# Nanobody variants against a phytoplasma DUF2963 protein

The target is a DUF2963 domain-containing protein from Candidatus Phytoplasma solani.

Target sequence: MQKAKEYQTTYYQPDGTTVDYITEFDPSTRKIVKATIFQQDGTTVDSISDFDPSTGEPVKTTTYQDDGTTVDFISDFDPSTGELVKTTFYQSDGTIFDIINF

Starting nanobody, numbered sequentially along the chain: QVQLVETGGGLVQAGGSLRLSCAASGNIDGILITGWFRQAPGKQRELVAAIAVDGKTAYADSVKGRFTISRDNTKGSVYLQMNSLKPEDTAVYYCAALVRDYGPITSRYWGRGTQVTVSS

Modelled complex:
């Protein structure tokens, strides 16, 4: 199977040069598998979303603190429905702060 | 996209109360969770309280029993009632929302913040 020419697509902020987000695709199914959203600087990660490679539905979004590396909260989704199932909020030391279950 | 505007901040004496409001516009039907965060000078931004569209809430231990988050289901406006305020509650308070945007992507949006100052 020939690999797709483009495994990712880069989207830019209105200035046309600063990265806004990047989407990544499974080369065999061509479905979205990951989206990385950047902060205003275009280089520091704001969040990473993971998708089910067979359905393209969201599975998880990890949202980071301003440093782009410390987890702020994680939202889990039902890949069959796309609906939010749970959000886990974290303290800066990595311990769980609270959980909202849907 | 969603725009968030905070109001209600100000200067208050210890023991007093303030009510913050977060007005949302744009794709408000896509909002999944709205929360209040705060940042004091030299500290990391921290979650204060959050409320989901189904009404479930989460609170930081430091504010439990003193702060109440609520949501106007018809307008999607979110409120933070802050009672028994202490000087350590002094911070810029930010409204933030997790939103299901166009397509399958969820995004977090921030307001510009409102200052709360609690004097001893």
């Amino acid at each position: 199977m020939q690999k797709a020419k483009e495994y990712q697509t880069t989207y830019y902020q209105p200035d046309g040069t600063t990265v806004d987000y990047i989407t990544e695709f499974d080369p065999s199914t061509r479905k979205i598998v990951k989206a990385t959203i950047f902060q205003q600087d275009g280089t520091t990660v704001d969040s990473i979303s993971d998708f089910d490679p067979s359905t393209g539905e969201p599975v998880k979004t990890t949202t980071y603190q301003d440093d782009g590396t410390t987890v702020d909260f994680i939202s889990d989704f039902d890949p069959s429905t796309g609906e939010l199932v749970k959000t886990t909020f974290y303290q800066s030391d990595g311990t769980i702060f609270d959980i909202i279950n849907f | 996209q969603v725009q968030l505007v905070e109001t209600g901040g100000g200067l208050v004496q210890a023991g007093g109360s303030l009510r913050l409001s977060c007005a949302a516009s744009g794709n408000i039907d896509g909002i999944l969770i709205t929360g209040w965060f705060r940042q004091a000078p030299g500290k990391q931004r921290e979650l204060v309280a959050a409320i989901a569209v189904d009404g479930k809430t989460a609170y930081a231990d430091s504010v439990k029993g003193r702060f109440t988050i609520s949501r106007d289901n018809t307008k999607g406006s979110v409120y933070l009632q802050m009672n028994s305020l202490k000087p350590e509650d002094t911070a810029v308070y930010y409204c933030a929302a997790l939103v299901r945007d166009y397509g399958p992507i969820t995004s977090r949006y921030w307001g510009r913040g409102t200052q709360v100052t609690v004097s001893s």

Every structure and effect on binding described here comes from computation, not experiment.

## p.Arg100Tyr and p.Ser107Glu

What happens when the binder's CDR3 takes p.Arg100Tyr and p.Ser107Glu? The variant ranks lower than the starting design, which remains the reference. Arg100 rests on target Phe77 and hydrogen-bonds to the backbone of target Gly82, whereas tyrosine only grazes the surface. Glu107 makes fuller contact with target Ile37 than serine does, but a charge beside a hydrocarbon side chain may be poor compensation.

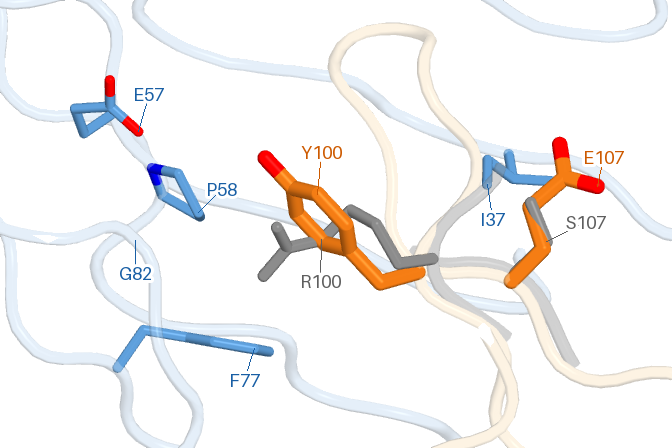
The mutations p.Arg100Tyr and p.Ser107Glu near target Ile37, Phe77 and Gly82, with old side chains gray, new ones orange and target residues blue. Here and below, any dashes link polar atoms that lie close in one sampled model; only those that persist from model to model count as bonds in the text.

## p.Asp54Gln and p.Arg100Gly

How does p.Asp54Gln in CDR2 fare alongside p.Arg100Gly? The predicted effect is strongly negative. In the reference, Asp54 lies against target Phe102 and Arg100 holds target Phe77 and Gly82. The variant cannot be placed reliably on the target, so there are no new contacts to interpret, though glycine has no side chain to do arginine's work.

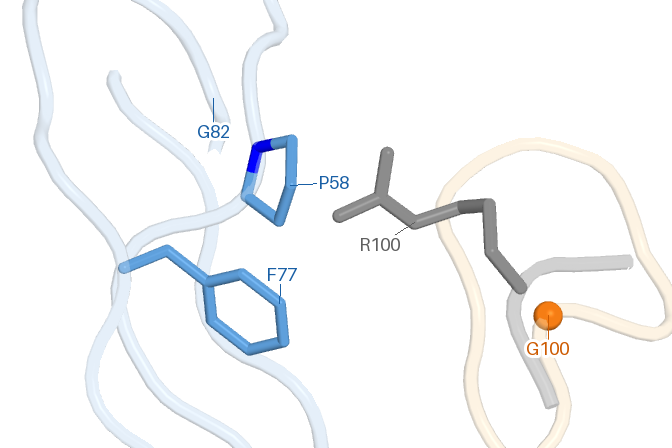
The site of p.Arg100Gly, with target Pro58, Phe77 and Gly82.

## p.Val53Tyr and p.Thr106Ile

What about p.Val53Tyr in CDR2 with p.Thr106Ile in CDR3? This pair outperforms the reference in silico and replaces it. Val53 has no consistent partner, while tyrosine reaches target Leu84 and Phe102. Ile106 gives up threonine's hydrogen bond to target Thr61 and instead nestles against that residue, Pro58 and Phe77. Either mutation could help by covering nonpolar surface, apparently outweighing a few contacts lost elsewhere.

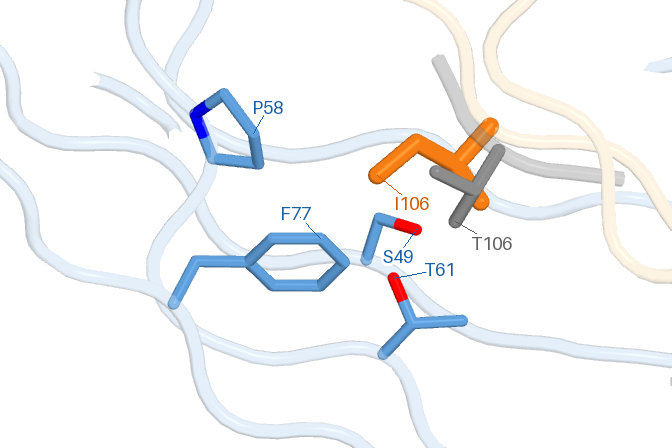
The mutation p.Thr106Ile among target Pro58, Thr61 and Phe77.

## p.Leu98Ala and p.Arg100Gln

Does anything change with p.Leu98Ala and p.Arg100Gln, both in CDR3? The variant ranks far lower. Alanine still meets target Phe73, though with less hydrocarbon to offer than leucine. Glutamine, shorter than arginine and uncharged, loses the hydrogen bond to target Gly82 and finds no lasting substitute. Both changes may loosen the loop's grip.

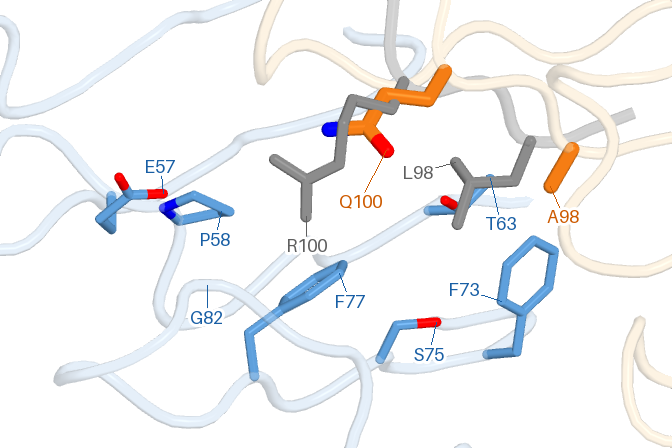
The mutations p.Leu98Ala and p.Arg100Gln, with target Phe73, Phe77 and Gly82.

## p.Ala50Met and p.Tyr59Leu

Where do the CDR2 mutations p.Ala50Met and p.Tyr59Leu lead? They are predicted to weaken binding greatly. The contacts explain little: binder position 50 touches target Phe89 before and after, and position 59 stays at the fringe near target Phe97. Methionine may crowd a space that suits alanine, but it is not tested alone.

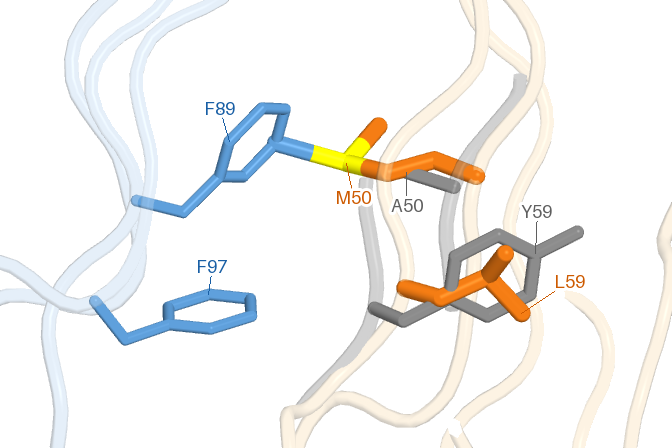
The mutations p.Ala50Met and p.Tyr59Leu beside target Phe89 and Phe97.

## p.Asp54Gly and p.Arg108Asn

What follows from p.Asp54Gly in CDR2 and p.Arg108Asn in CDR3? The variant underperforms heavily in silico. Arg108 forms salt bridges with target Asp46 and Asp72 and hydrogen bonds with target Thr63 and the Tyr64 backbone. Short, neutral asparagine keeps only the bond to Thr63, probably a costly loss. Gly54 and its neighbor Tyr53 also both let go of target Phe102.

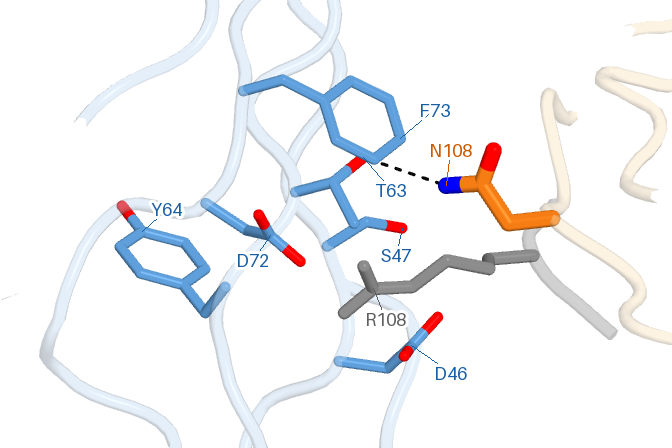
The mutation p.Arg108Asn facing target Asp46, Thr63, Tyr64 and Asp72.

## p.Asp54Asn and p.Pro104Ser

And if p.Asp54Asn is paired with p.Pro104Ser in CDR3? The predicted effect is positive, and both mutations enter the reference. Asn54 keeps the contact with target Phe102 while shedding a negative charge, which may suit this acidic target. Serine gives up proline's packing against target Ile32 and Phe51, yet might let the loop relax. Binder Lys56 also gains a hydrogen bond to the backbone of target Asn101. Neither mutation can be credited separately.

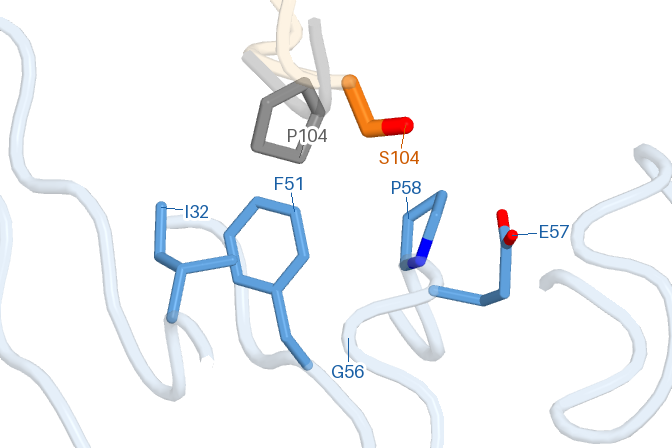
The mutation p.Pro104Ser near target Ile32, Phe51 and Pro58.

## p.Ser107Phe

What does p.Ser107Phe do alone in CDR3? It is predicted to strengthen binding, and the variant becomes the reference. Serine hardly reaches target Ile37, whereas phenylalanine lies against both Ile37 and Tyr21. The gain belongs to this one mutation, most likely because its ring covers a hydrophobic patch that a small polar side chain leaves open.

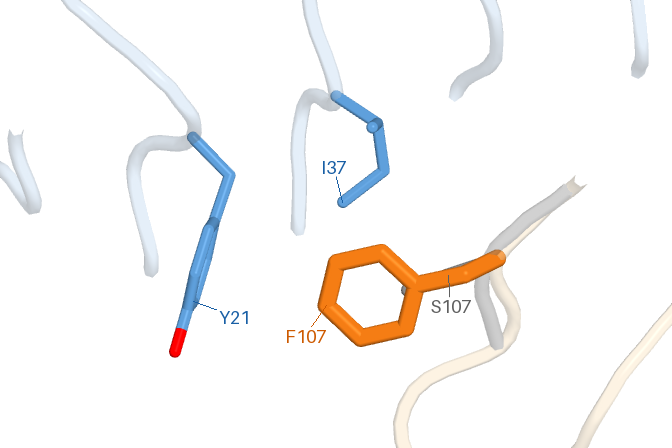
The mutation p.Ser107Phe beside target Tyr21 and Ile37.

## p.Ile105Val and p.Ile106Arg

How do the adjacent CDR3 mutations p.Ile105Val and p.Ile106Arg compare? They rank far below the reference. The binder shifts: position 105 leaves target Ile32 for Thr61 and Phe77, the former partners of Ile106, while Arg106 ends up at target Ile37. Contacts from CDR1 and CDR2 drop away too. A long, charged side chain may fit poorly where isoleucine sits, though valine could also contribute.

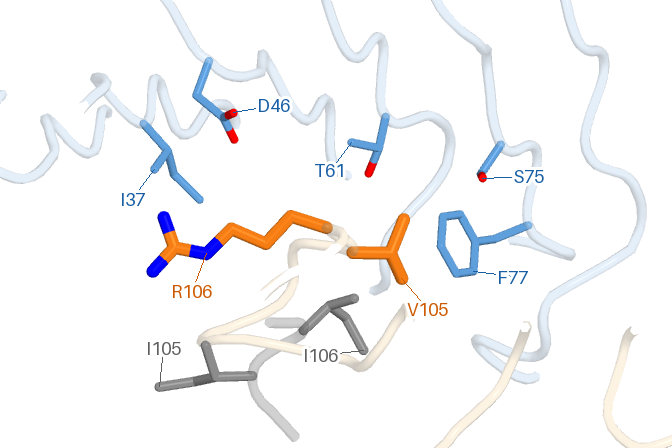
The mutations p.Ile105Val and p.Ile106Arg near target Ile37, Thr61 and Phe77, with the old binder laid onto the new pose.

## p.Arg100Glu and p.Phe107Ala

What is the effect of p.Arg100Glu with p.Phe107Ala? Predicted binding weakens sharply. In the current reference, Arg100 makes a salt bridge with target Glu57 as well as its bond to Gly82. Glutamate makes neither and would be expected to repel Glu57. Ala107 still touches target Ile37 but loses Tyr21, so two plausible penalties arrive together.

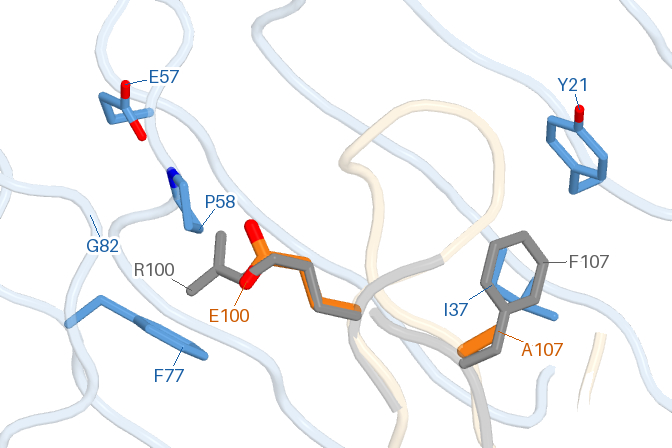
The mutations p.Arg100Glu and p.Phe107Ala, with target Tyr21, Ile37, Glu57 and Gly82.

## p.Ala58His and p.Arg100Thr

What comes of p.Ala58His in CDR2 together with p.Arg100Thr? This variant ranks much lower. Histidine keeps alanine's contacts with target Phe89, Asp98 and Ile100, adding Phe97 and a hydrogen bond to Asp98. However, binder Tyr59 loses its backbone bond to that aspartate, and Thr100 holds neither target Glu57 nor Gly82. Histidine may displace its neighbors, or the missing arginine may mask a benefit.

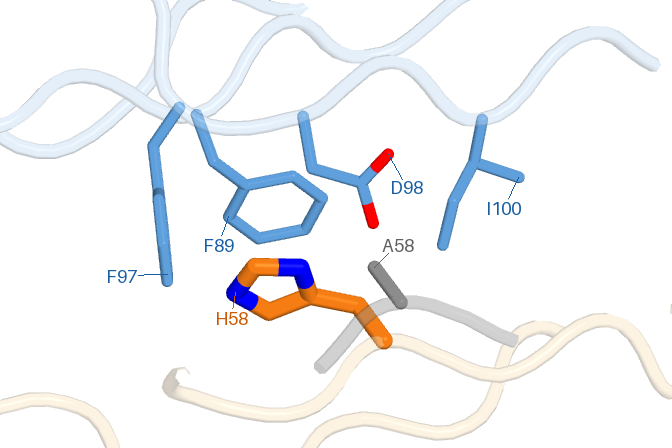
The mutation p.Ala58His among target Phe89, Phe97, Asp98 and Ile100.

## p.Lys56Ser and p.Tyr59His

Do p.Lys56Ser and p.Tyr59His in CDR2 make a difference? The ranking is essentially unchanged, and the reference stays. Serine preserves lysine's contact with target Ile100 but not its hydrogen bond to the Asn101 backbone. His59 loses the backbone bond to target Asp98. Both bonds seem dispensable, perhaps because water can replace them.

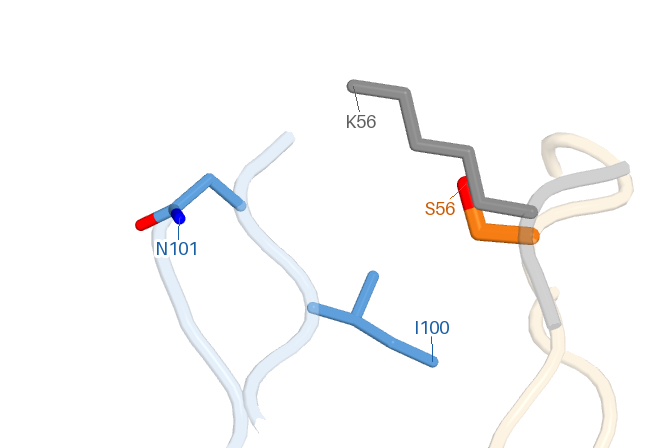
The mutation p.Lys56Ser next to target Ile100 and Asn101.

## p.Thr57Phe

How about p.Thr57Phe, a single CDR2 mutation? The predicted effect is neutral, so it is not kept. Threonine and phenylalanine alike only skim target Asp98 and Ile100. An aromatic ring presumably adds little unless it points toward a surface it can cover.

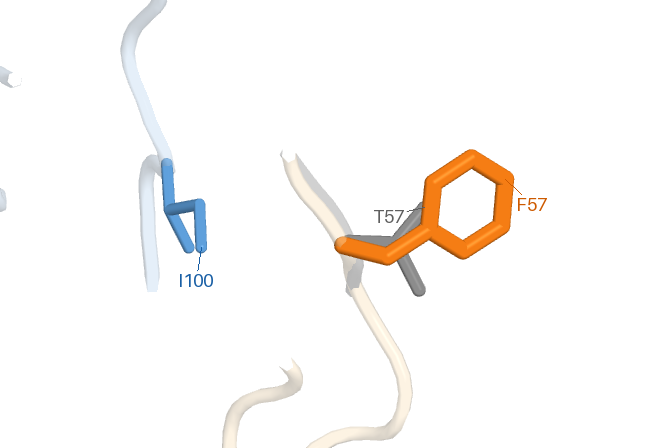
The mutation p.Thr57Phe near target Ile100.

## p.Leu32Ile and p.Tyr59Asp

What happens with p.Leu32Ile in CDR1 and p.Tyr59Asp in CDR2? The pair underperforms the reference in silico. Leucine spans target Phe77 and Leu84, but isoleucine, branching closer to the backbone, retains only Leu84. Asp59 keeps the backbone bond to target Asp98 while bringing two negative charges together. Poorer packing, repulsion or both could be responsible.

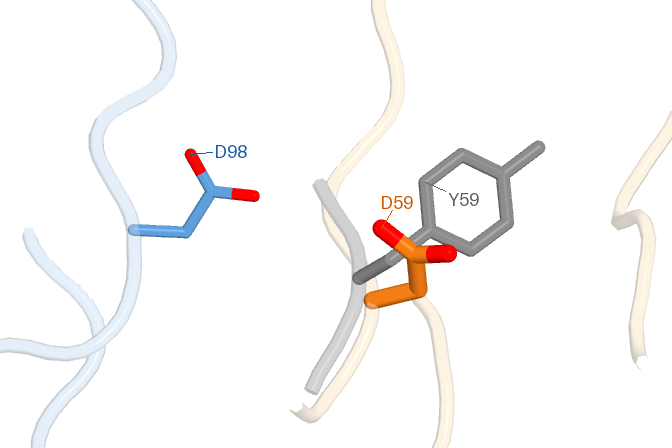
The mutation p.Tyr59Asp beside target Asp98.

## p.Ser104Asn and p.Ile106Phe

How does CDR3 respond to p.Ser104Asn and p.Ile106Phe? The variant ranks lower. Asn104 settles on target Pro58, which serine only brushes. Phe106 retains target Phe77 but trades Thr61 for Pro58, and binder Arg100 loses its salt bridge with target Glu57. Two larger side chains converging on Pro58 may disturb the loop's fit.

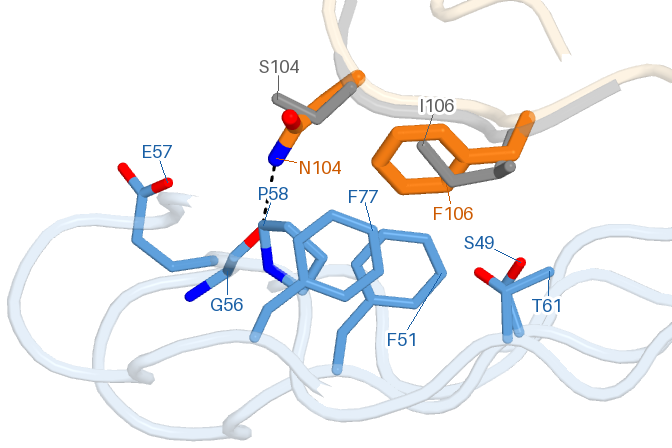
The mutations p.Ser104Asn and p.Ile106Phe around target Glu57, Pro58, Thr61 and Phe77.

## p.Ile105Leu

What does p.Ile105Leu in CDR3 do by itself? Its predicted effect is strongly negative. Position 105 again leaves target Ile32, now for Thr61, Phe77 and Leu84, as the binder shifts. Binder Leu32, Ile33 and Lys56 each lose a contact, and new ones elsewhere do not compensate. Since the valine variant also moves, isoleucine's particular shape may help set the loop's position.

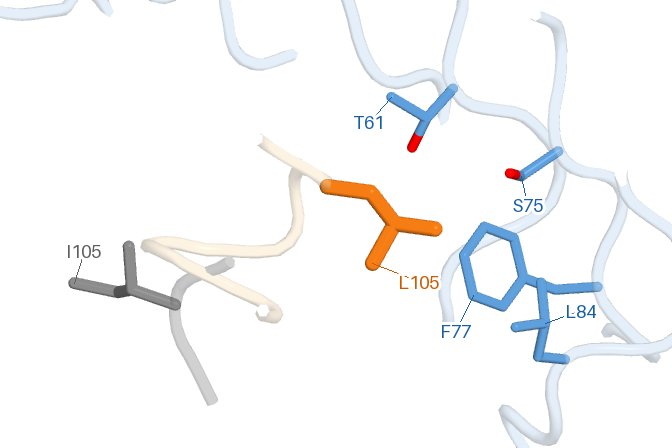
The mutation p.Ile105Leu near target Thr61, Phe77 and Leu84, with the old binder laid onto the new pose.

## p.Thr57Leu and p.Tyr59Gln

What results from p.Thr57Leu and p.Tyr59Gln in CDR2? The variant ranks about level with the reference and is not adopted. Leu57, like threonine, scarcely meets target Asp98 and Ile100. Gln59 keeps the bond to Asp98, which comes from the binder's backbone and so needs no tyrosine ring.

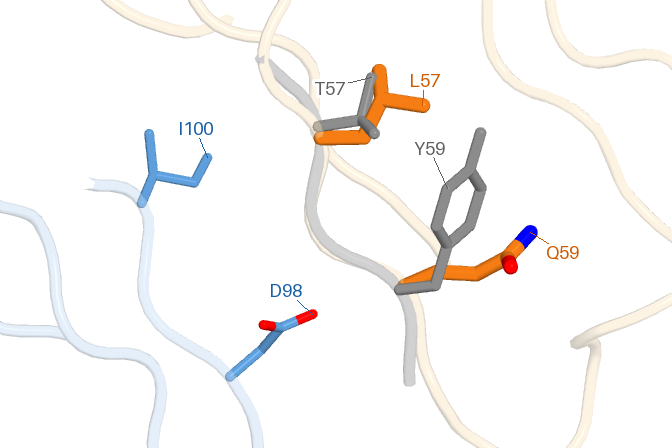
The mutations p.Thr57Leu and p.Tyr59Gln near target Asp98 and Ile100.

## What does this target want from a binder?

The best design carries p.Val53Tyr, p.Asp54Asn, p.Pro104Ser, p.Thr106Ile and p.Ser107Phe. It ranks far higher than the start, with a confidently predicted interface.

Final sequence: QVQLVETGGGLVQAGGSLRLSCAASGNIDGILITGWFRQAPGKQRELVAAIAYNGKTAYADSVKGRFTISRDNTKGSVYLQMNSLKPEDTAVYYCAALVRDYGSIIFRYWGRGTQVTVSS

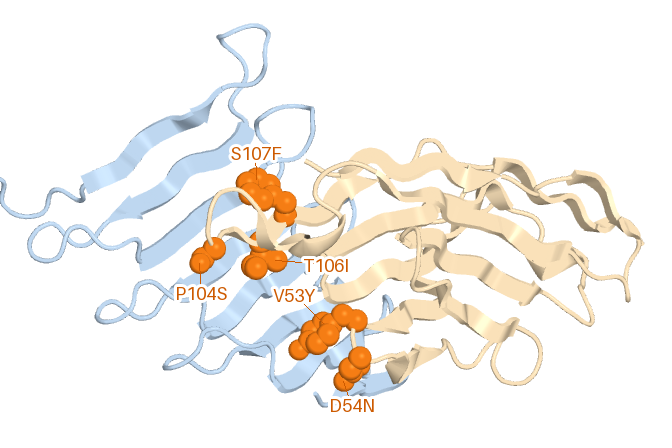
The final complex, with the target pale blue, the binder pale orange and side chains that differ from the start as orange spheres.

The predictions favor well-fitted hydrophobic side chains across the target's strands. The clearest evidence is for binder Phe107 on target Tyr21 and Ile37, and for binder Ile105 on target Ile32, as each position is tested alone. Paired mutations support Ile106 on target Thr61 and Phe77, and Tyr53 and neutral Asn54 on target Phe102. Binder Leu32, Ile33, Leu47 and Leu98 extend the nonpolar cover, with small alanines at 50 and 58 against target Phe89.

They also favor long, positive side chains facing the target's acids: binder Arg108 at Asp46 and Asp72, and binder Arg100 at Glu57 and the Gly82 backbone. Every variant lacking either arginine ranks lower, although each carries a second mutation. Binder Arg45 adds an untested salt bridge with target Asp66.

Binder positions 56, 57 and 59 appear more forgiving. The predictions argue against acidic residues beside target Glu57 or Asp98, extra bulk at binder position 50, arginine or phenylalanine at 106, and even conservative substitutions for Ile105.